# Fitting a minibinder to chorismate mutase

A leucine sits on a loop of chorismate mutase from Actinoplanes, right beside an arginine. The pair marks one edge of an otherwise helical site, where greasy side chains mingle with charged ones. Our 69-residue minibinder meets this site with its second and third helices.

The target: MSAETTTKMDQNTGAAEPLAAEEIRAIRERIDEIDQQIIDLWQERARLSQTVGKTRMASGGTRLVLSREREIVERFREALGPDGAQVALMILRAGRGPL

The starting binder: SSEVADILERIRQIAISGNPSKETVERMARILFRIFDEFELSPEIEQRIFDLIIFLFDLLKEIEAEANQ

Folding the sequences together gives this model.
């Protein structure tokens, strides 16, 4: 049972109205869920990419395939803009693994 | 470190002024990835590396487009 509120300013959300504060909390909960999904997918992607890299090296190839790196960076940049290109570079490093 | 900064500046100069071959641009990109992977970098240096990699990728696109004309 939720309680009725009559607060002026919600310090956690910064909203001046109780209804707006409630809406912000609900949206933040969904954002937190999405953030966890992104983290999980990032970690899964890194693990899979490291497996591909190890397999490639075991067969005589190289850890870094520049044409593949370019494809992924461009895909992220096209979808998300310049910030996406930077995200791609970070996620690609995670995929090459520690060391 | 000043050694990484010197390398980044050399790569920038070649990319902007040197009219590098496709092979040279690819080699410079591989150097940037190695630095990014192997060194502990300040946020400033890290951003310069990102900017250069993206610039080099765009330069590769230009070189490839010219070859197809």
């Amino acid at each position: 049972m939720s309680a009725e509120t009559t607060t002026k300013m919600d310090q956690n959300t910064g909203a001046a109205e109780p209804l707006a504060a409630e809406e912000i909390r609900a949206i933040r909960e969904r954002i937190d869920e999405i953030d966890q999904q992104i983290i999980d997918l990032w970690q899964e992607r890194a693990r899979l990419s490291q497996t591909v890299g190890k397999t490639r090296m075991a067969s005589g190839g190289t850890r870094l395939v520049l044409s593949r790196e370019r494809e992924i960076v461009e895909r992220f940049r096209e979808a998300l803009g310049p910030d996406g290109a930077q995200v791609a570079l970070m996620i690609l490093r995670a995929g090459r693994g520690p060391l | 470190s000043s050694e990484v900064a010197d390398i980044l500046e050399r790569i920038r100069q070649i990319a902007i002024s040197g009219n590098p071959s496709k092979e040279t641009v690819e080699r410079m990109a591989r150097i940037l990835f190695r630095i990014f992977d192997e060194f502990e970098l300040s946020p400033e240096i890290e951003q310069r590396i990102f900017d250069l990699i993206i610039f080099l990728f765009d330069l590769l696109k230009e070189i490839e487009a010219e070859a197809n004309q």

Nothing here is measured: the structures are computed, and so is every verdict on binding. Each mutant is built from and compared with the parent, the best design up to that point. Changes are always in the binder.

## 1. E38M/F39P/E40G

Will E38M/F39P/E40G let the binder engage the target more strongly? All three positions lie in the loop after helix 2, with no lasting hold on the target.

Result: Yes, the prediction is more strongly, and this mutant becomes the parent.

The new residues also stay clear of the target, and R30 lets go of the target's L66. Contacts don't explain the gain, though proline and glycine may suit the turn between helices.

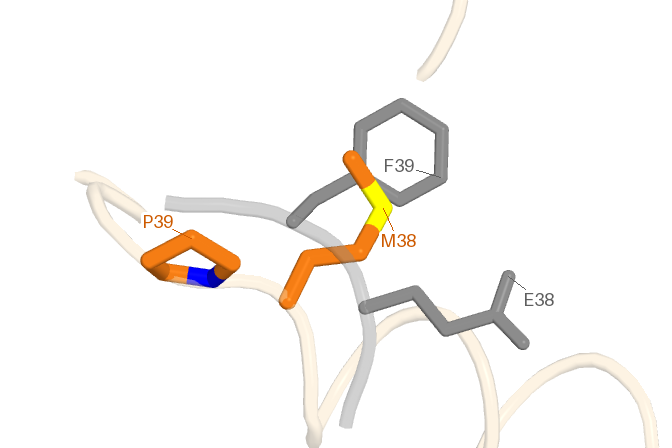
E38M and F39P, with no target residue near enough to draw; in all close-ups, old side chains are gray, new ones orange and target residues blue. Each close-up shows one of several predicted models, with close polar atoms joined by dashes; the text goes by what most predictions agree on, which may be fewer bonds.

## 2. I45V/R48W/D51N

Does I45V/R48W/D51N make the association less stable? These helix 3 residues are outside the interface.

Result: No, predicted stability is about the same, and the parent stays.

Even the large tryptophan finds no partner, which probably explains the indifference.

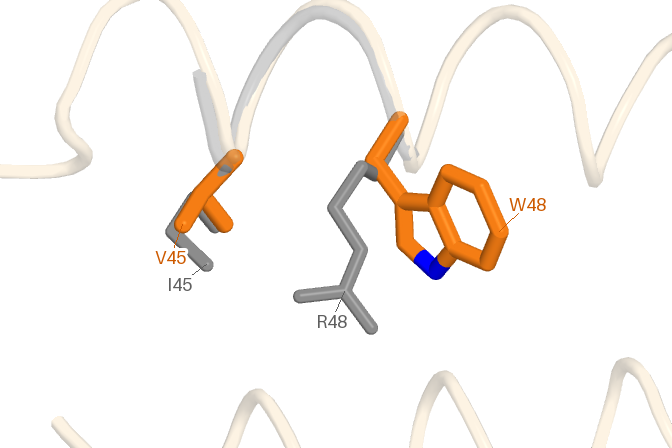
I45V and R48W, with no target residue close enough to show.

## 3. R30E/K61D

Does R30E/K61D improve or worsen binding? R30, in helix 2, rests on the target's L64. K61, in helix 3, forms a salt bridge with the target's E74 but sits near its positive R77.

Result: Neither; it looks neutral in the prediction, so we keep the parent.

E30 leaves the interface. D61 pairs with the target's R70 but lies near its negative E74. Either charge at 61 meets both attraction and repulsion, so the trade may be even.

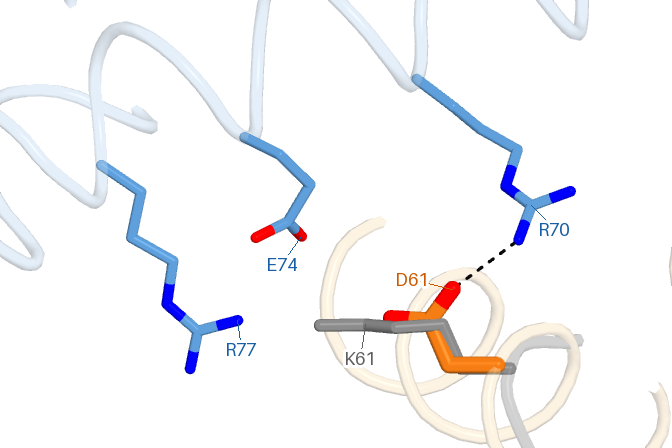
K61D with the target's R70, E74 and R77.

## 4. F33W/E64P

Will F33W/E64P strengthen the binder's hold? F33, in helix 2, touches the target's L64, L66, E69, L89 and R96. The binder's E64, late in helix 3, bridges to the target's R70.

Result: No, the predicted hold is far weaker.

W33 gives up the target's L66, reaches L92 and hydrogen-bonds to E69. P64 loses the salt bridge, and proline lacks the backbone NH a helix needs. Either change could be responsible.

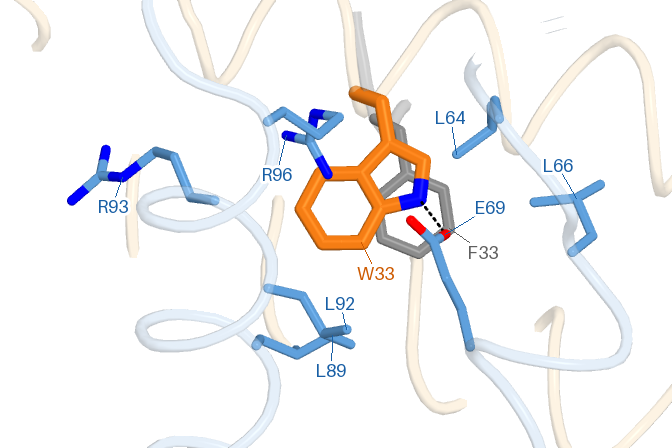
F33W among the target's L64, L66, E69, L89, L92, R93 and R96.

## 5. A29W/F33V/E46P

Does A29W/F33V/E46P destabilize the complex? In helix 2, A29 touches the target's L66, next to F33's broad patch. E46, in helix 3, pairs with the target's R93.

Result: Yes, the modelled complex is less stable.

W29 spreads over the target's L64, L66 and E69, while V33 keeps only L64 and R96. P46 abandons the salt bridge. That loss, or a proline straining the helix, may outweigh the tryptophan's added reach.

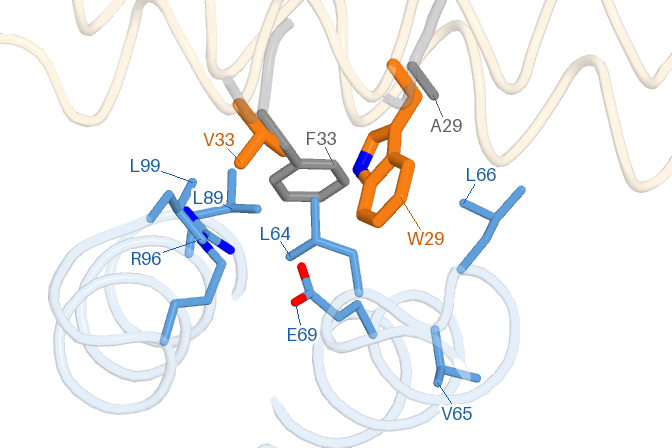
F33V and A29W near the target's L64, L66, E69, L89 and R96.

## 6. R30E/L60Q/K61R

Is R30E/L60Q/K61R better or worse for binding? R30 leans on the target's L64, helix 3's L60 lies against the target's R70, and K61 pairs with its E74.

Result: Worse, by prediction.

E30 shifts to the target's L66. Q60 only grazes R70, and R61 keeps the E74 bridge but brings positive charge near R70. Since R30E was tolerated in mutant 3, suspicion falls on the other two. Arginine's carbon stem offers a greasy surface, which leucine probably covers better than glutamine.

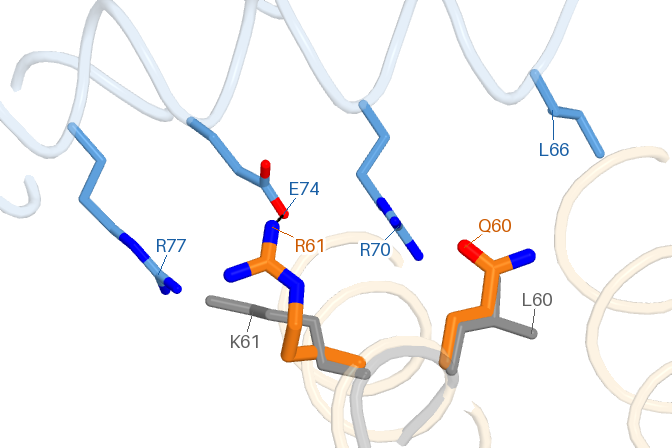
K61R and L60Q with the target's L66, R70, E74 and R77.

## 7. R30K/L60Y/E64S

Will R30K/L60Y/E64S make the binder engage more strongly? R30 touches the target's L64, while L60 and E64 both meet its R70.

Result: No, much less strongly in the model.

K30 moves to the target's L66, and Y60 still lies against R70, but the short, neutral S64 makes no contact. As in mutant 4, losing that salt bridge accompanies a large drop, though tyrosine's bulk may contribute.

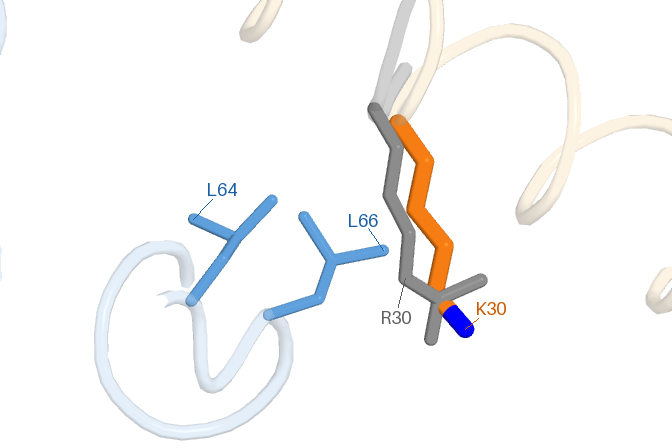
R30K beside the target's L64 and L66.

## 8. A15L/M28L/F50M

Does A15L/M28L/F50M make the association less stable? A15, in helix 1, and M28, in helix 2, are away from the target. F50, in helix 3, covers the target's Q86, L89 and M90.

Result: No, it is predicted to become more stable, and this is the new parent.

M50 keeps the same partners. The binder's Q47 now hydrogen-bonds to the target's Q86, I54 reaches L89, and F57 reaches E69. Flexible methionine may let helix 3 settle closer, or the leucines, which miss the target, may firm up the fold.

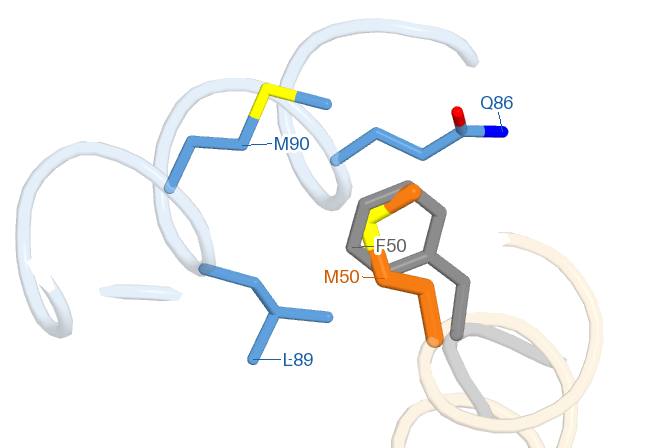
F50M against the target's Q86, L89 and M90.

## 9. F33Q/D37R/K61F

Does F33Q/D37R/K61F help or hurt binding? F33 covers the patch around the target's L64, L66 and L89. D37, in helix 2, pairs with the target's R96 and touches L99, while K61 bridges to E74.

Result: It hurts predicted binding badly.

Q33 hydrogen-bonds to the target's E69 and R96 but leaves the leucines. R37 bonds to the backbone of the target's G97, yet puts positive charge beside R96. F61 merely brushes R70. The new hydrogen bonds seem poor payment for the lost salt bridges and greasy contact.

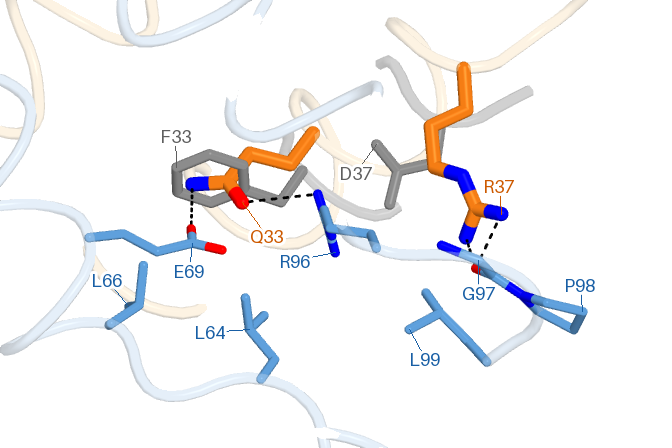
F33Q and D37R near the target's L64, L66, E69, R96 and G97.

## 10. A29F/R30I/F36L

Will A29F/R30I/F36L tighten the interaction? A29 and R30 touch the target's L66 and L64 respectively. F36, further along helix 2, lies against the target's L89 and R93, with a backbone hydrogen bond to the latter.

Result: No, the computed interaction is much weaker.

F29 stays on the target's L66, and I30 just skims L64 and L99. L36 keeps R93 but not L89. F33 also slips off the target's L89 and E69, and D37 loses its R96 bridge, suggesting that helix 2 sits less well overall.

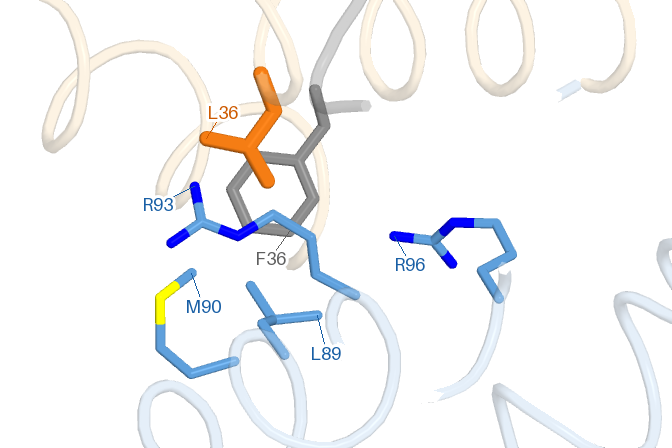
F36L with the target's L89, M90, R93 and R96.

## 11. F36I/D37Y/I53E

Does F36I/D37Y/I53E make the complex less stable? F36 holds the target's L89 and R93, D37 pairs with its R96, and helix 3's I53 rests on its L89.

Result: Yes, far less stable in the prediction.

I36 touches only the target's R93, without the hydrogen bond, and Y37 trades R96 for P98. E46 loses its bridge too. E53 stays against the target's L89, where a charge beside a greasy side chain is probably costly.

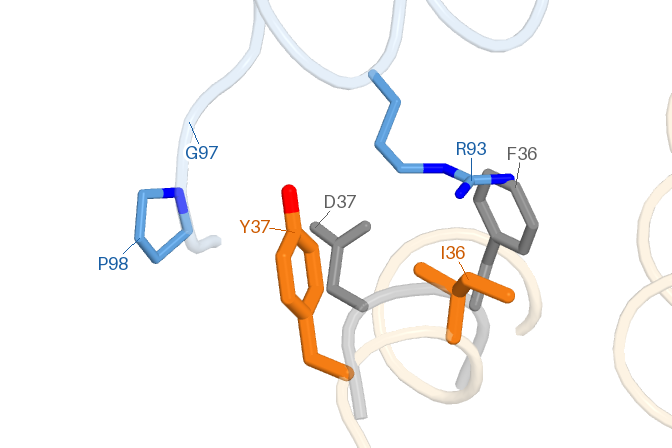
D37Y and F36I with the target's R93, G97 and P98, the old binder laid onto the new pose.

## 12. L41F/I54H/E64N

Does L41F/I54H/E64N improve or worsen binding? L41, in the loop, grazes the target's R93. Helix 3's I54 covers the target's A85 and L89, and E64 pairs with its R70.

Result: It worsens predicted binding.

F41 has no target partner. H54 keeps its contacts and adds a hydrogen bond to the target's Q86. But N64 hardly reaches R70, L60 comes off it too, and D58 loses its bridge to the target's R77. The loosened end of helix 3 is a plausible cause.

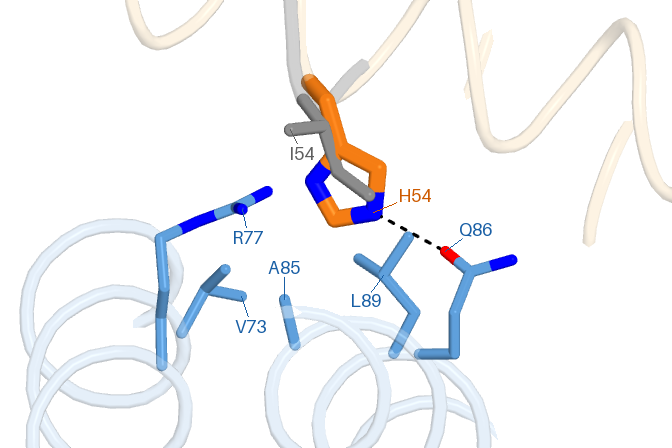
I54H among the target's V73, R77, A85, Q86 and L89.

## 13. E46A/L60Y

Will E46A/L60Y let the binder engage more strongly? E46 bridges to the target's R93, and L60 lies along its R70.

Result: No, the model has it engaging far less strongly.

A46 touches nothing on the target, and Y60 moves from R70 to L66. Each arginine thus loses a partner. Both positions have featured in earlier setbacks, so we can't divide the blame.

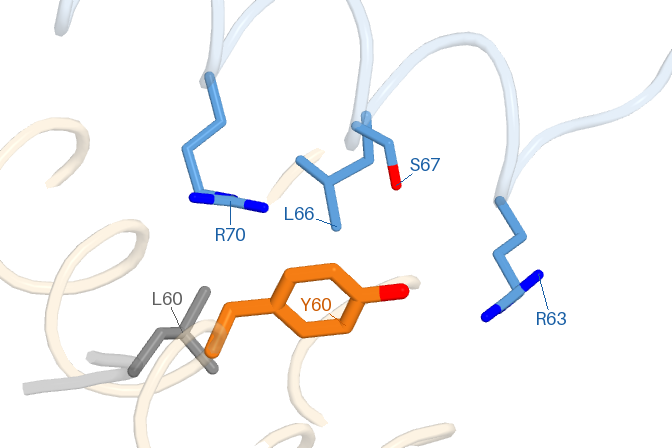
L60Y near the target's R63, L66, S67 and R70.

## 14. I16E/F36L/D37S

Does I16E/F36L/D37S destabilize the association? I16, in helix 1, is off the interface. F36 meets the target's L89 and R93, and D37 its R96 and L99.

Result: Yes, predicted stability falls sharply.

L36 retains only the backbone bond to the target's R93, and S37 offers R96 a hydrogen bond in place of a salt bridge. Both look like weaker substitutes. E16 misses the target but could unsettle the binder's fold.

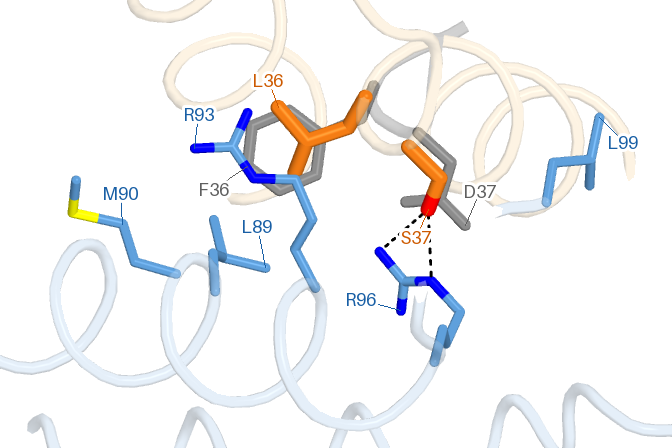
F36L and D37S with the target's L89, M90, R93, R96 and L99.

## 15. F33L/R34E

Is F33L/R34E better or worse for binding? F33 touches the target's L64, L66, E69, L89 and R96. Its helix 2 neighbour R34 has no regular partner there.

Result: Better, by prediction, and it takes over as parent.

L33 touches only the target's L64. E34 also leans on L64, which R30 now leaves, and forms a salt bridge with R63. Removing a positive charge near that arginine may help, or leucine may fit more comfortably than the ring. A longer contact list evidently need not mean a better design.

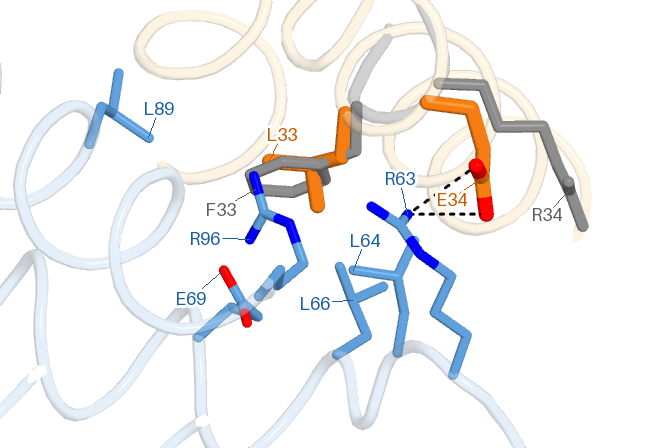
F33L and R34E with the target's R63, L64, L66, E69, L89 and R96.

## 16. F36E/F57K/L60T

Will F36E/F57K/L60T strengthen the binder's grip? F36 covers the target's L89, M90 and R93. F57, in helix 3, spans the target's L66, E69, R70 and V73, and L60 adjoins R70.

Result: No, the predicted grip is far weaker.

The binder cannot be placed reliably, so there are no new contacts to read. Making three greasy side chains charged or polar probably removes the heart of the interface.

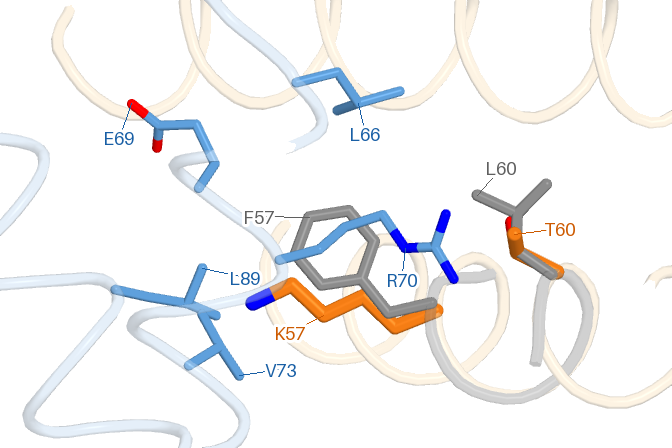
F57K and L60T laid onto the parent's pose, with the target's L66, E69, R70, V73 and L89.

## 17. E34M/E46K/F57W

Does E34M/E46K/F57W make the association less stable? E34 and E46 pair with the target's R63 and R93 respectively, and F57 spans its L66, E69, R70 and V73.

Result: Yes, the computed association is much less stable.

M34 leaves the target, and D37 loses a bridge to R63. K46 sets a positive charge beside the target's R93, while W57 keeps only R70 and V73. Repulsion and a poorly fitting ring are both reasonable suspects.

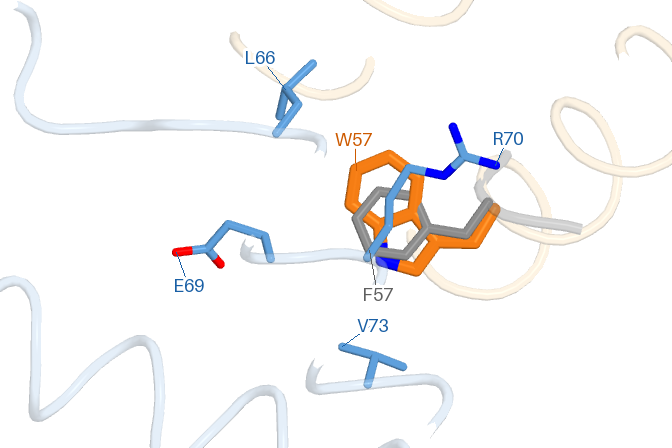
F57W against the target's L66, E69, R70 and V73.

## 18. E34T/Q47A

Does E34T/Q47A improve or worsen binding? E34 meets the target's R63 and L64, and helix 3's Q47 hydrogen-bonds to its Q86.

Result: Neither; the prediction looks neutral, and the parent stays.

T34 just brushes the target's L64, A47 makes no contact, and M50 comes off M90. The lost salt bridge and hydrogen bond appear dispensable, so that bridge alone is unlikely to explain mutant 15.

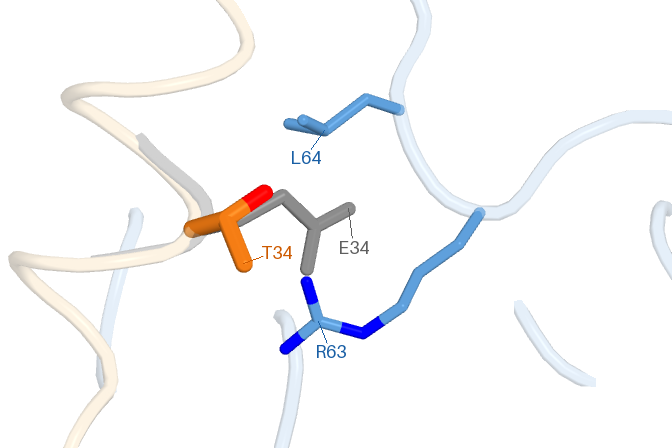
E34T beside the target's R63 and L64.

## 19. S21D/E34R/F36L

Will S21D/E34R/F36L let the binder engage more strongly? S21 is in a loop away from the target. E34 meets the target's R63 and L64, and F36 its L89, M90 and R93.

Result: No, less strongly in the prediction.

Neither D21 nor R34 touches the target, and D37 loses its bridge to R63. L36 again keeps only the backbone bond to R93. Every mutant carrying F36L has fallen back, which points to the missing ring, though the restored positive charge may also matter.

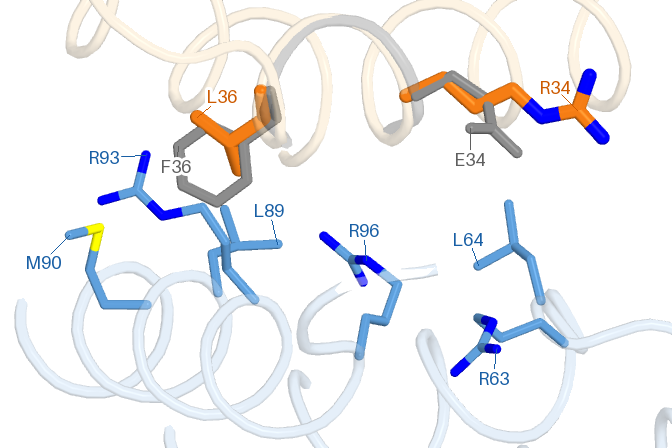
F36L and E34R with the target's R63, L64, L89, M90, R93 and R96.

## What this target wants

The best design is mutant 15, which carries E38M/F39P/E40G, A15L/M28L/F50M and F33L/R34E. Its predicted binding is far better than the starting binder's, and its modelled interface is confident.

The final binder: SSEVADILERIRQILISGNPSKETVERLARILLEIFDMPGLSPEIEQRIMDLIIFLFDLLKEIEAEANQ

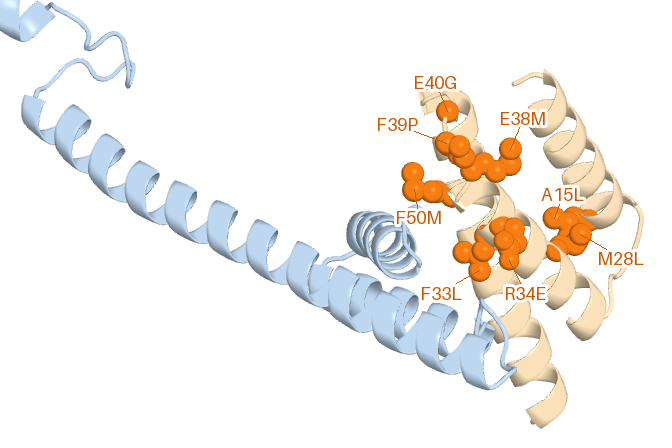
The final complex, with the target pale blue, the binder pale orange and side chains that differ from the start as orange spheres.

No change was tested alone, so these lessons rest on recurring patterns. The predictions favor a greasy centre: F36 on the target's L89, M90 and R93, F57 across its L66, R70 and V73, and L60 along its R70. Every mutant replacing one of these loses ground. M50, I53 and I54 complete the cover around the target's L89, and leucine at 33 is enough against its L64.

Around that centre, the predictions favor acids facing the target's arginines: D37 for R96 and R63, E46 for R93, and E64 for R70. Position 34 accepts glutamate or threonine, Q47 appears optional, and 61 tolerates lysine or aspartate. Away from the target, the M38-P39-G40 loop is worth keeping.

The predictions argue against positive charge at 37 or 46, prolines in helix 3, polar replacements in the greasy centre, and larger rings at 33, 57 or 60. An extra hydrogen bond does not appear to make up for disturbing that centre or its ring of salt bridges.